# Fitting a nanobody to ribose 5-phosphate isomerase A

How can a binder cover hydrophobic side chains while satisfying the charges around them? This site on an archaeal ribose 5-phosphate isomerase A mixes aromatic and aliphatic residues with lysines and carboxylates, which are costly to bury without a partner.

Target sequence: MDQDLMKRIVSKEALNYIEENIVLGMGSGTTVEIFIEEMWKKGFKKLEIVPSSKKTEELLIKKGFRITELDDKCDIYIDGADAVNRDLQMIKGGGGALTREKILAYNSKKRIIIVDETKMRKNFQGLFLPIEILIFSYRATIKRIEDIGLKGKIRGGEKTFITDNGNYIFDLFIDERYPIEDMVMKIKMIPGVIETGFFKDLADLILVGKSDGNVEKISKIS

Starting nanobody: QVQLQESGGGLVQTGGSLRLSCKASGRTSSIYRMAWSRQAPGKQREFVASILFEIDYTYYSGSVKGRFTVSRDNAKETVYLQMNDLKPEDSAVYYCAAAEKGTVVISLDDYDYWGRGTQVTVSS

In silico complex, binder last:
Amino acid sequence: MDQDLMKRIVSKEALNYIEENIVLGMGSGTTVEIFIEEMWKKGFKKLEIVPSSKKTEELLIKKGFRITELDDKCDIYIDGADAVNRDLQMIKGGGGALTREKILAYNSKKRIIIVDETKMRKNFQGLFLPIEILIFSYRATIKRIEDIGLKGKIRGGEKTFITDNGNYIFDLFIDERYPIEDMVMKIKMIPGVIETGFFKDLADLILVGKSDGNVEKISKIS
Amino acid sequence: QVQLQESGGGLVQTGGSLRLSCKASGRTSSIYRMAWSRQAPGKQREFVASILFEIDYTYYSGSVKGRFTVSRDNAKETVYLQMNDLKPEDSAVYYCAAAEKGTVVISLDDYDYWGRGTQVTVSS
């Protein structure tokens, strides 16, 4: 079973966790886009949706969903991830929406993460940790991050990537000889750093689309 | 397949409390969501509350939020509706409903199984 089909299977499973007339926080990325399509196909019409990115907002509007700003909390938050582990920790921000995603995840009553099995990791060794940074004097901010002892690069090819918030992303190589939680704490104290793509205690349930057609469920309570 | 039996209804004065129970029996292992609805004479059924088992998350209609609490006893496959601060407009037949995995619930009509109901009457 290919990756796109696993994303659709997990997206269909995720429909069981939403209900009409709720405030629904909506993440970003290709799995979320498939989930939006499945909601539309199923006929959900009375959701109040808070998007995590301009791209997600645009897609939701095109599908006829109602957009709102978050005043307090989402009832349910649905998002993907770049990597997850069995401790419900995640790396997010491959699409550059990590800060808005973290704001919505933090302000949600229940958070459900939808991934295919290729995102499952024992640890995050060898991945990049996205870090959103202000553009002002960004090279100095990068040097302070690199003083921790790890290497990274500013995101972009021919043109430097700019987030929906008007910021850059610095992709820092993850070497788990350095405990990631301690590293993130140090990074977040640097002036110019807005947020990191390390999500801890921000998932209540992870749904994993498997190549055998099943959905594995990972939670603290199950 | 699945049988649902409500109990706990009765007559109560305004401001009082009742606890309803809904016991599920039969092939209950695939049930992932249960709900309470109610129907007053001459009106359509309306959603009251629901519980999503796996994440233990509850939803309430605006008219009962803050006064009613839904909960579950996993060992007995029973869902409860604790109704506090009852008002005359809460008088209705209360129905329990259940949905199997694979059934996406958008409205009350989507629930797979229904109980026979229990009468709640709130006197002024």
């Amino acid at each position: 079973m290919d990756q796109d089909l696993m994303k659709r299977i997990v997206s269909k499973e995720a429909l069981n966790y939403i209900e009409e007339n709720i405030v629904l926080g909506m993440g970003s990325g290709t799995t979320v886009e498939i989930f939006i399509e499945e909601m539309w196909k199923k006929g959900f019409k009375k959701l109040e949706i808070v998007p995590s990115s301009k791209k997600t907002e645009e897609l939701l509007i095109k599908k006829g969903f109602r957009i709102t700003e978050l005043d307090d909390k989402c009832d349910i938050y649905i998002d993907g991830a770049d990597a997850v582990n069995r401790d419900l920790q995640m790396i997010k921000g491959g699409g550059g929406a990590l800060t808005r995603e973290k704001i919505l995840a933090y302000n949600s009553k229940k958070r459900i993460i939808i991934v295919d099995e290729t995102k499952m990791r024992k640890n995050f060794q060898g991945l990049f940790l996205p870090i959103e940074i202000l553009i002002f004097s960004y090279r100095a901010t990068i040097k302070r991050i690199e003083d921790i002892g790890l290497k990274g690069k500013i995101r972009g090819g021919e043109k430097t990537f700019i987030t929906d918030n008007g910021n850059y992303i610095f992709d820092l190589f993850i070497d788990e000889r350095y405990p990631i939680e301690d590293m993130v704490m140090k990074i977040k104290m640097i002036p110019g750093v807005i947020e990191t793509g390390f999500f801890k205690d921000l998932a209540d349930l992870i749904l994993v689309g498997k190549s055998d057609g099943n959905v594995e469920k990972i939670s603290k309570i199950s | 397949q699945v049988q649902l039996q409500e109990s706990g209804g009765g007559l109560v004065q305004t401001g009082g409390s009742l606890r309803l129970s809904c016991k599920a029996s039969g092939r209950t292992s695939s049930i992932y969501r249960m709900a309470w609805s109610r129907q007053a004479p001459g009106k359509q059924r309306e959603f009251v509350a629901s519980i999503l088992f796996e994440i233990d998350y509850t939803y309430y209609s605006g008219s009962v939020k803050g006064r009613f609490t839904v909960s579950r006893d996993n060992a007995k496959e029973t869902v409860y509706l604790q109704m506090n601060d009852l008002k005359p407009e809460d008088s209705a037949v209360y129905y329990c409903a259940a949905a199997e995995k694979g059934t996406v619930v958008i409205s009350l009509d989507d629930y797979d199984y229904w109980g026979r109901g229990t009468q709640v009457t709130v006197s002024s």

Structures and outcomes are computed, not measured: each comparison reflects how a model rates the predicted interface. Numbering is sequential along each chain rather than by antibody convention. Every variant mutates the reference, the best nanobody so far.

## 1. Tyr57Gly and Tyr59Val

In CDR2, Tyr57 hydrogen-bonds to target Asp75 and lies against Asp75, Ile76, Lys109 and Lys110, while Tyr59 meets target Glu19 and Ile22. What follows from removing both rings?

Prediction: The variant ranks far better and becomes the reference. Gly57 only grazes target Lys110, and Val59 keeps target Ile22. Binder Arg33 gains a salt bridge to target Glu19 and binder Ile106 a backbone hydrogen bond to target Glu20, though binder Ile55 loses its packing against target Tyr17. Less bulk may let the nanobody settle differently, but neither mutation can be credited alone.

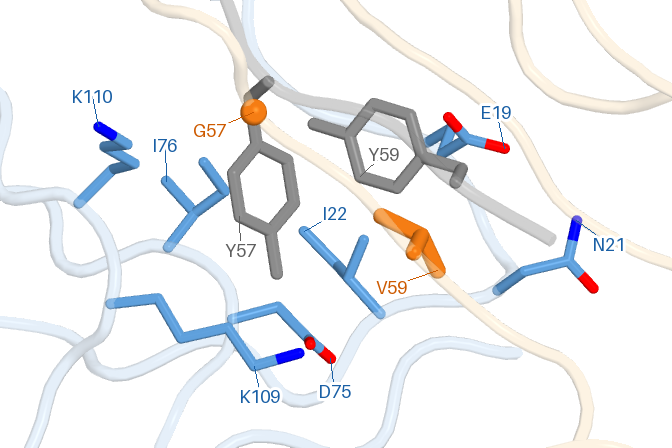
Tyr57Gly and Tyr59Val (old side chains gray, new orange), with target residues including Glu19, Ile22, Asp75 and Lys110 in blue. The close-ups each come from a single predicted structure, whose polar contacts are dashed; the text follows the consensus of the predictions, so the two can differ.

## 2. Gly57Asp and Ile106Leu

Gly57 makes little contact. In CDR3, Ile106 bonds to the backbone of target Glu20 and rests against Glu20, Lys42, Gly43 and Phe44. How do aspartate and leucine compare?

Prediction: They score far below the reference, with no reliable pose. Repulsion between binder Asp57 and target Asp75 is plausible, but leucine could also contribute.

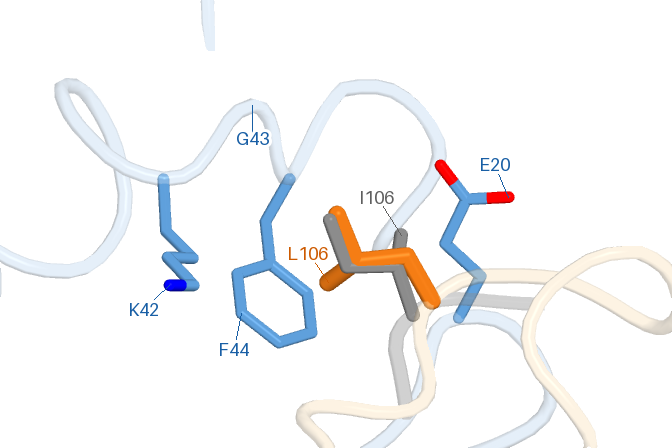
Ile106Leu, overlaid on the reference pose, with target Glu20, Lys42, Gly43 and Phe44.

## 3. Asp56Gln and Ile106Leu

Asp56 in CDR2 brushes target Lys110, and Ile106 spans target Glu20 and Lys42 through Phe44. What if leucine is paired with glutamine at 56?

Prediction: This pair ranks far worse. Gln56 stays peripheral, Leu106 loses both bond and packing with target Glu20, and binder Arg33 loses its salt bridge. Altered branching may shift CDR3, although leucine's effect is not isolated.

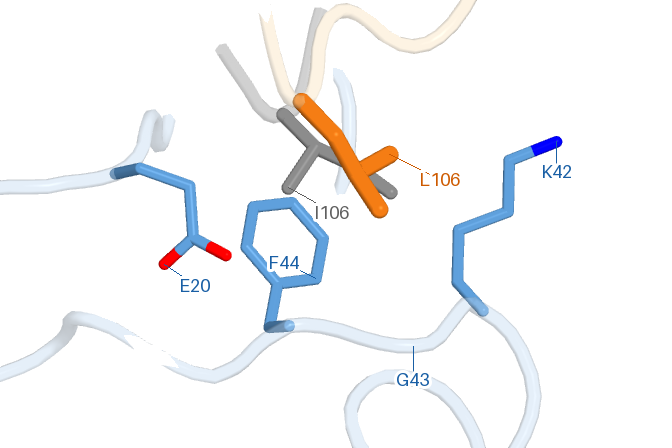
Ile106Leu beside target Glu20, Lys42, Gly43 and Phe44.

## 4. Leu52Trp and Glu54Lys

Both CDR2 residues lean on target Tyr17. Glu54 also hydrogen-bonds to it and forms a salt bridge with target Lys217. What do added bulk and a reversed charge bring?

Prediction: They are expected to destabilize the complex greatly, and the nanobody's placement is uncertain. Lysine may repel target Lys217, and tryptophan may crowd target Tyr17.

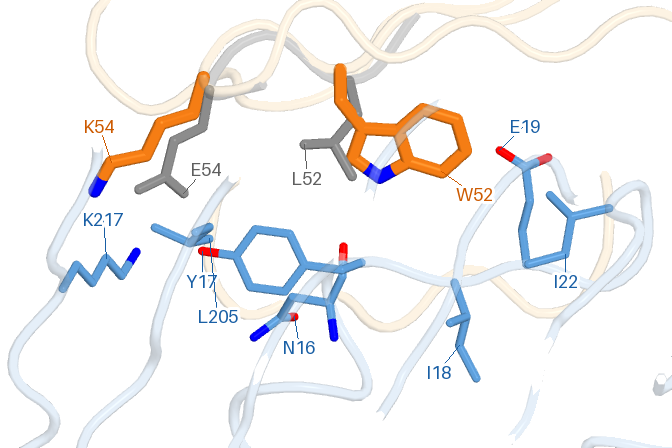
Leu52Trp and Glu54Lys, overlaid on the reference pose, near target Tyr17, Leu205 and Lys217.

## 5. Ile106Lys

Ile106 touches target Glu20, Lys42, Gly43 and Phe44. How does a flexible, positive side chain fare here?

Prediction: It scores above the reference and is carried forward. Lys106 keeps the backbone bond to target Glu20 and all the packing except that with target Lys42. Its unbranched chain may fit well while bringing positive charge near the glutamate, though no salt bridge appears.

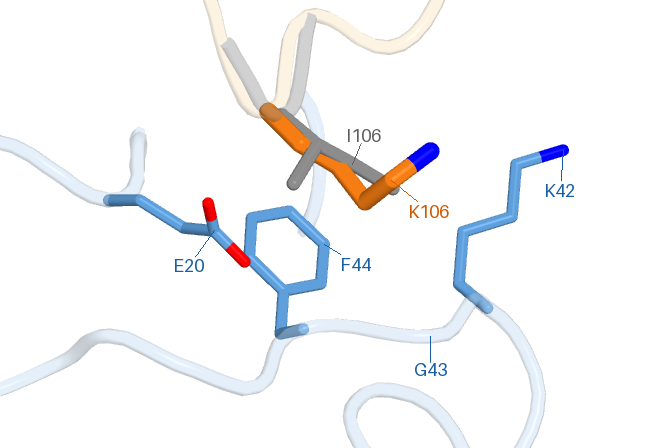
Ile106Lys with target Glu20, Lys42, Gly43 and Phe44.

## 6. Ile55Gln

Ile55 in CDR2 nestles among target Tyr17, Lys110, Ile112 and Leu205, its backbone hydrogen-bonded to Lys110. What does an amide side chain do here?

Prediction: The variant ranks far worse and cannot be placed with confidence. Glutamine probably gives up water without finding enough polar partners in this largely hydrophobic patch.

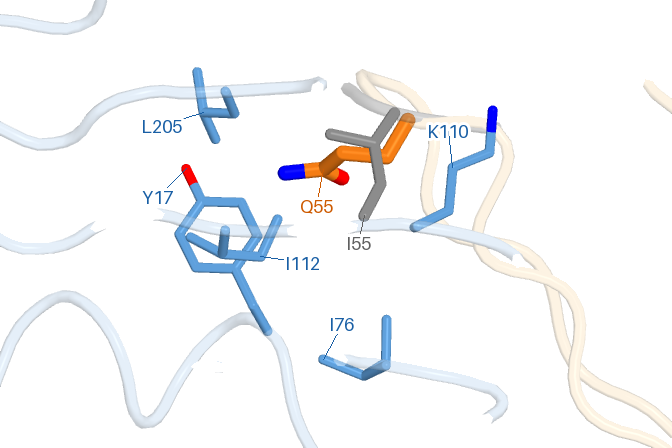
Ile55Gln, overlaid on the reference pose, among target Tyr17, Lys110, Ile112 and Leu205.

## 7. Tyr32Ser and Val105Pro

Tyr32 in CDR1 lies against target Asn16, while Val105 in CDR3 skims target Ile18, Glu19 and Phe44. Where do serine and proline rank?

Prediction: Far below the reference. Ser32 has no lasting contact, Pro105 remains marginal, and binder Lys106 loses its backbone bond. Binder Arg33 and Val104 gain packing with target Glu19 and Asn16, respectively. The missing ring, a proline-constrained loop or both could be responsible.

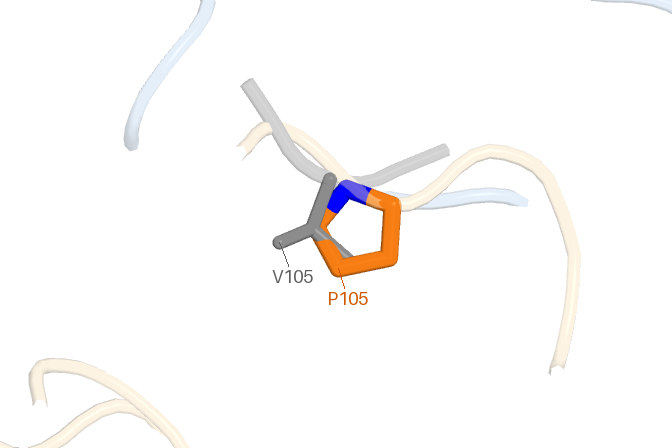
Val105Pro, with no target residue near enough to draw.

## 8. Glu54Phe

Glu54 makes polar and packing contacts with target Tyr17 and Lys217. What happens with an aromatic ring in its place?

Prediction: The model ranks it far worse and finds no dependable pose. Phenylalanine can supply neither the hydrogen bond nor the salt bridge, suggesting that the carboxylate matters.

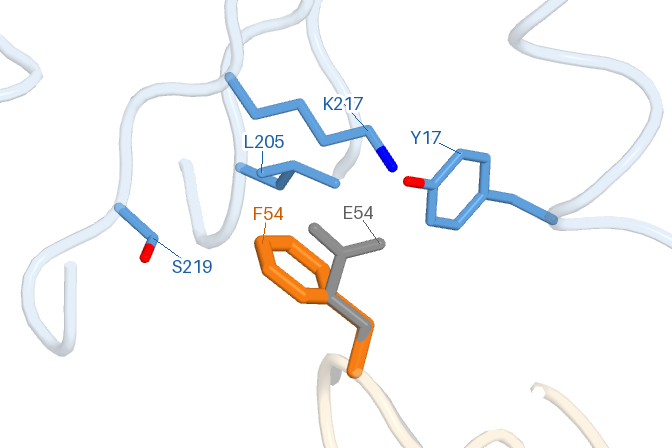
Glu54Phe, overlaid on the reference pose, near target Tyr17, Leu205 and Lys217.

## 9. Tyr32Lys

Tyr32 rests on target Asn16. How does lysine compare?

Prediction: It scores far lower, leaving the binding geometry unresolved. A flat ring may cover the asparagine in a way that neither lysine nor serine can.

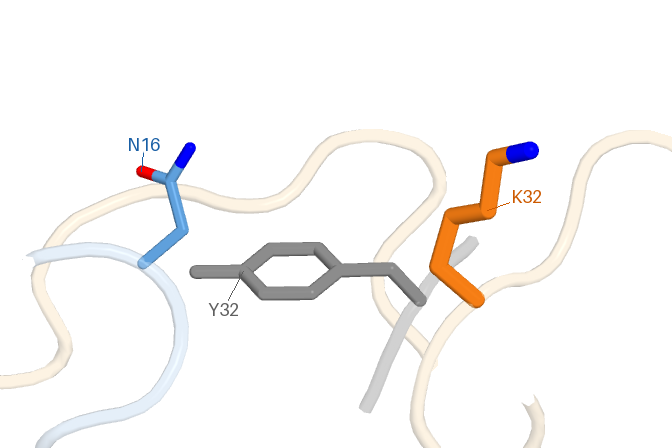
Tyr32Lys beside target Asn16.

## 10. Ile55Tyr

Ile55 sits between target Tyr17, Lys110, Ile112 and Leu205. What is the effect of a larger, aromatic residue?

Prediction: Strong destabilization is predicted, without a trustworthy pose. Tyrosine may be too bulky for the patch, or its hydroxyl too polar.

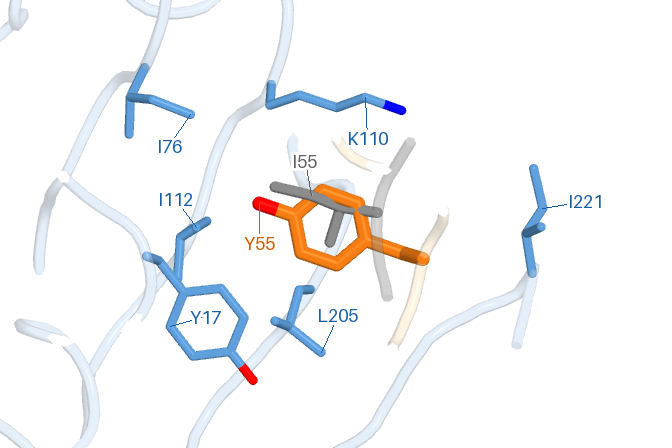
Ile55Tyr among target Tyr17, Ile76, Lys110, Ile112 and Leu205.

## 11. Leu52Tyr

Leu52 presses against target Tyr17. What if one ring meets another?

Prediction: The variant falls far below the reference, and its orientation is uncertain. Together with the earlier tryptophan variant, this suggests limited room at position 52.

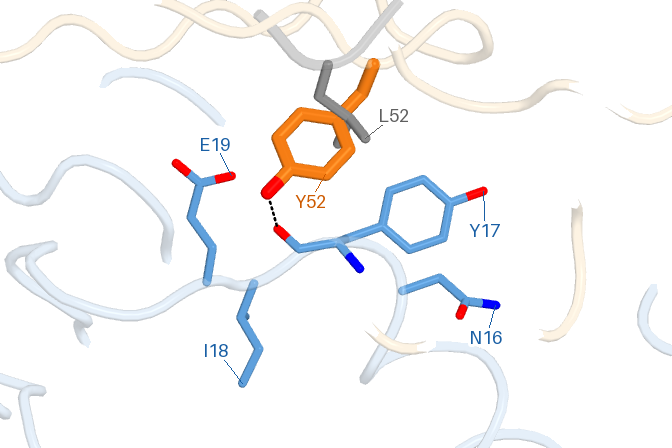
Leu52Tyr near target Asn16, Tyr17, Ile18 and Glu19.

## 12. Ser50Val and Thr58Ser

In CDR2, Ser50 hydrogen-bonds to target Glu19, and the Thr58 backbone to target Lys109. How do these two small mutations fare?

Prediction: They rank far worse, with no clear binding arrangement. Valine lacks the hydroxyl that bonds to the glutamate, a likely cost, but Thr58Ser may share the blame.

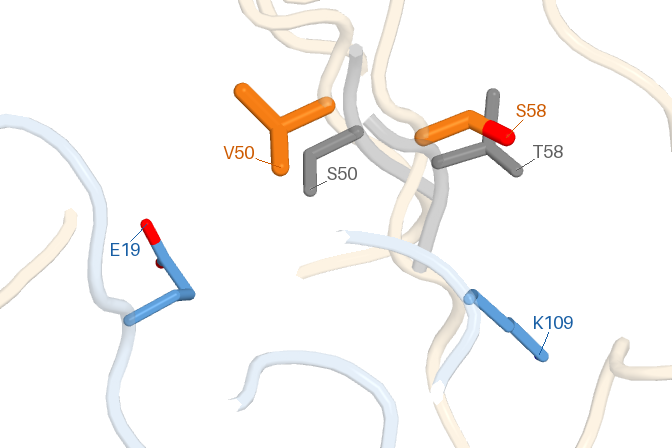
Ser50Val and Thr58Ser with target Glu19 and Lys109.

## 13. Lys106Tyr

Lys106 bonds to the backbone of target Glu20 and contacts Glu20, Gly43 and Phe44. Where does tyrosine rank?

Prediction: Far below lysine, and the model cannot settle on a pose. A rigid ring may not fit where isoleucine and lysine both allow the backbone bond.

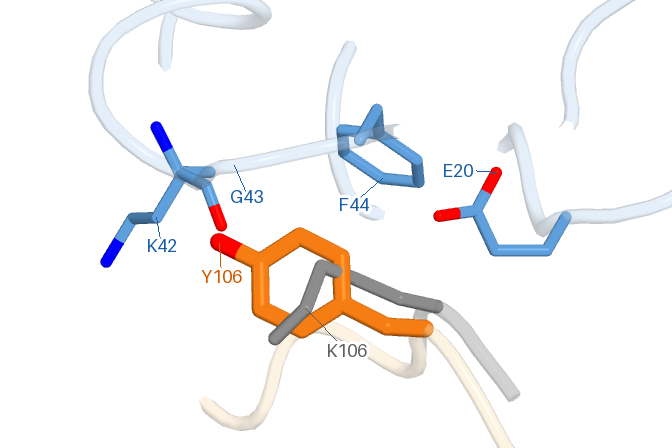
Lys106Tyr beside target Glu20, Lys42, Gly43 and Phe44.

## 14. Gly57Leu

Gly57 scarcely reaches target Lys110. What does adding an aliphatic side chain do?

Prediction: It is predicted to stabilize the complex, and this variant becomes the reference. Leu57 fits against target Asp75, Ile76, Lys109 and Lys110, as the original tyrosine did. It probably recovers useful packing with less bulk, although the two are never compared in the same background.

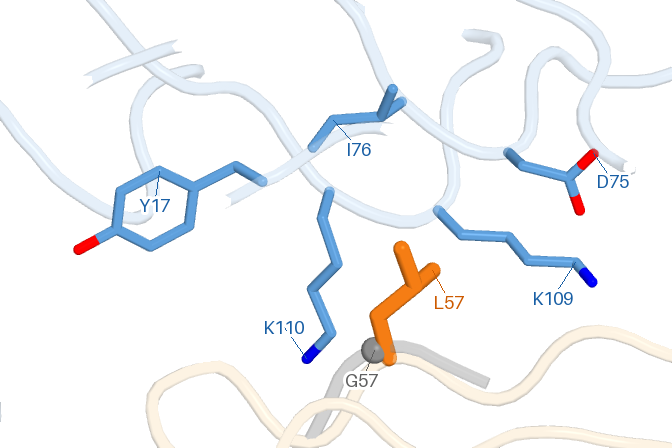
Gly57Leu with target Asp75, Ile76, Lys109 and Lys110.

## 15. Ser50Val and Val105Arg

Ser50 hydrogen-bonds to target Glu19, and Val105 lightly touches target Ile18, Glu19 and Phe44. What comes of valine and arginine together?

Prediction: The pair scores far below the reference. Val50 loses the hydrogen bond, and Arg105 makes little contact. Binder Leu108 and Tyr111 now bond to target Glu19, binder Phe47 and Val59 leave target Asn21, and Val59 reaches target Asp75. Both Val50 variants suggest that the serine matters, but neither isolates it.

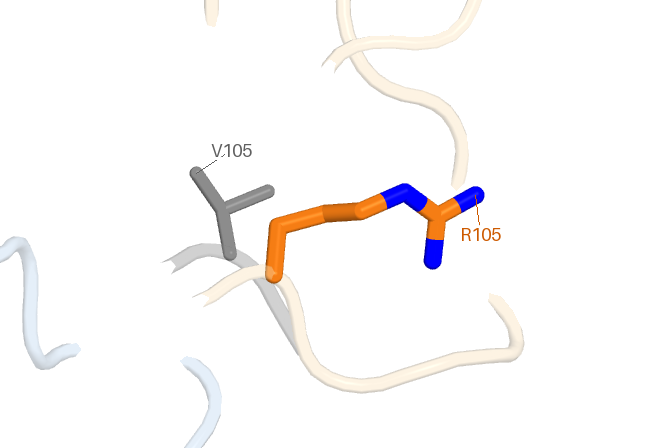
Val105Arg, with no target residue within drawing range.

## 16. Ser107Asp

Ser107 in CDR3 just brushes target Glu20. How does a negative charge affect the ranking?

Prediction: The variant is roughly level with the reference and is not kept. Asp107 sits near the like charge of target Glu20, but water may screen the repulsion at this edge of the interface.

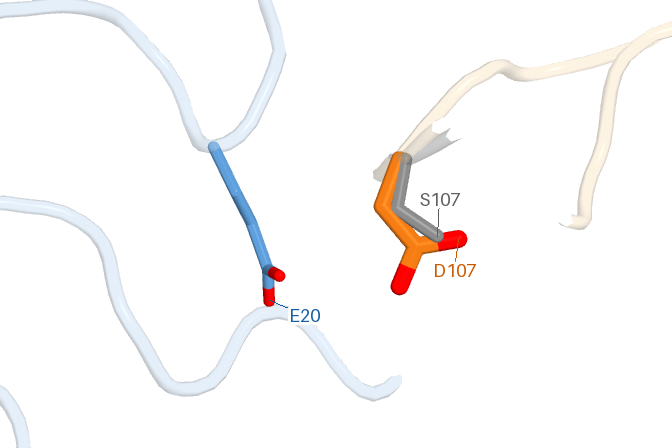
Ser107Asp beside target Glu20.

## 17. Ile55Gln

Ile55 still contacts target Tyr17, Lys110, Ile112 and Leu205. How does glutamine fare now that the binder carries Leu57?

Prediction: Again it ranks far worse. Gln55 retains only target Leu205 and loses the backbone bond. Binder Leu57 slips off target Lys109, which now lies near the like charge of binder Lys65. These losses support a need for compact hydrophobic packing at 55.

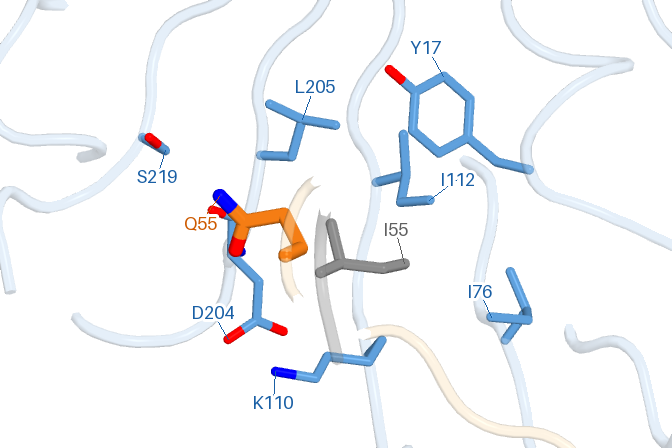
Ile55Gln among target Tyr17, Ile76, Lys110, Ile112 and Leu205.

## What this target wants

The best design is variant 14, which carries Tyr57Leu, Tyr59Val and Ile106Lys relative to the start. It ranks far better than the starting nanobody, with a confidently predicted interface.

Final nanobody: QVQLQESGGGLVQTGGSLRLSCKASGRTSSIYRMAWSRQAPGKQREFVASILFEIDLTVYSGSVKGRFTVSRDNAKETVYLQMNDLKPEDSAVYYCAAAEKGTVVKSLDDYDYWGRGTQVTVSS

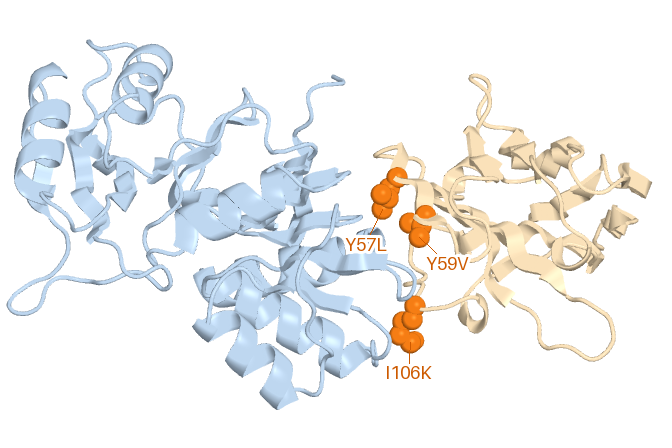
The final complex, with the target pale blue, the binder pale orange and the mutated side chains as orange spheres.

The predictions favor an aliphatic core in CDR2: Leu52 on target Tyr17, Ile55 among target Tyr17, Lys110, Ile112 and Leu205, Leu57 against target Ile76 and its neighbors, and Val59 on target Asn21 and Ile22.

Around that core, they favor matched polar partners. Binder Glu54 pairs with target Tyr17 and Lys217, while binder Arg33 and Ser50 hold target Glu19. Binder Tyr32 supplies a ring against target Asn16. In CDR3, Val104 covers target Leu15, Lys42 and Phe44, and flexible Lys106 preserves the backbone bond to target Glu20. The roles of Arg33 and Val104 rest on modelled contacts alone.

The rankings argue against aromatic rings at binder positions 52, 54, 55 and 106, glutamine at 55, lysine at 32, and mutations that sacrifice hydrogen bonds to target Glu19 or Glu20.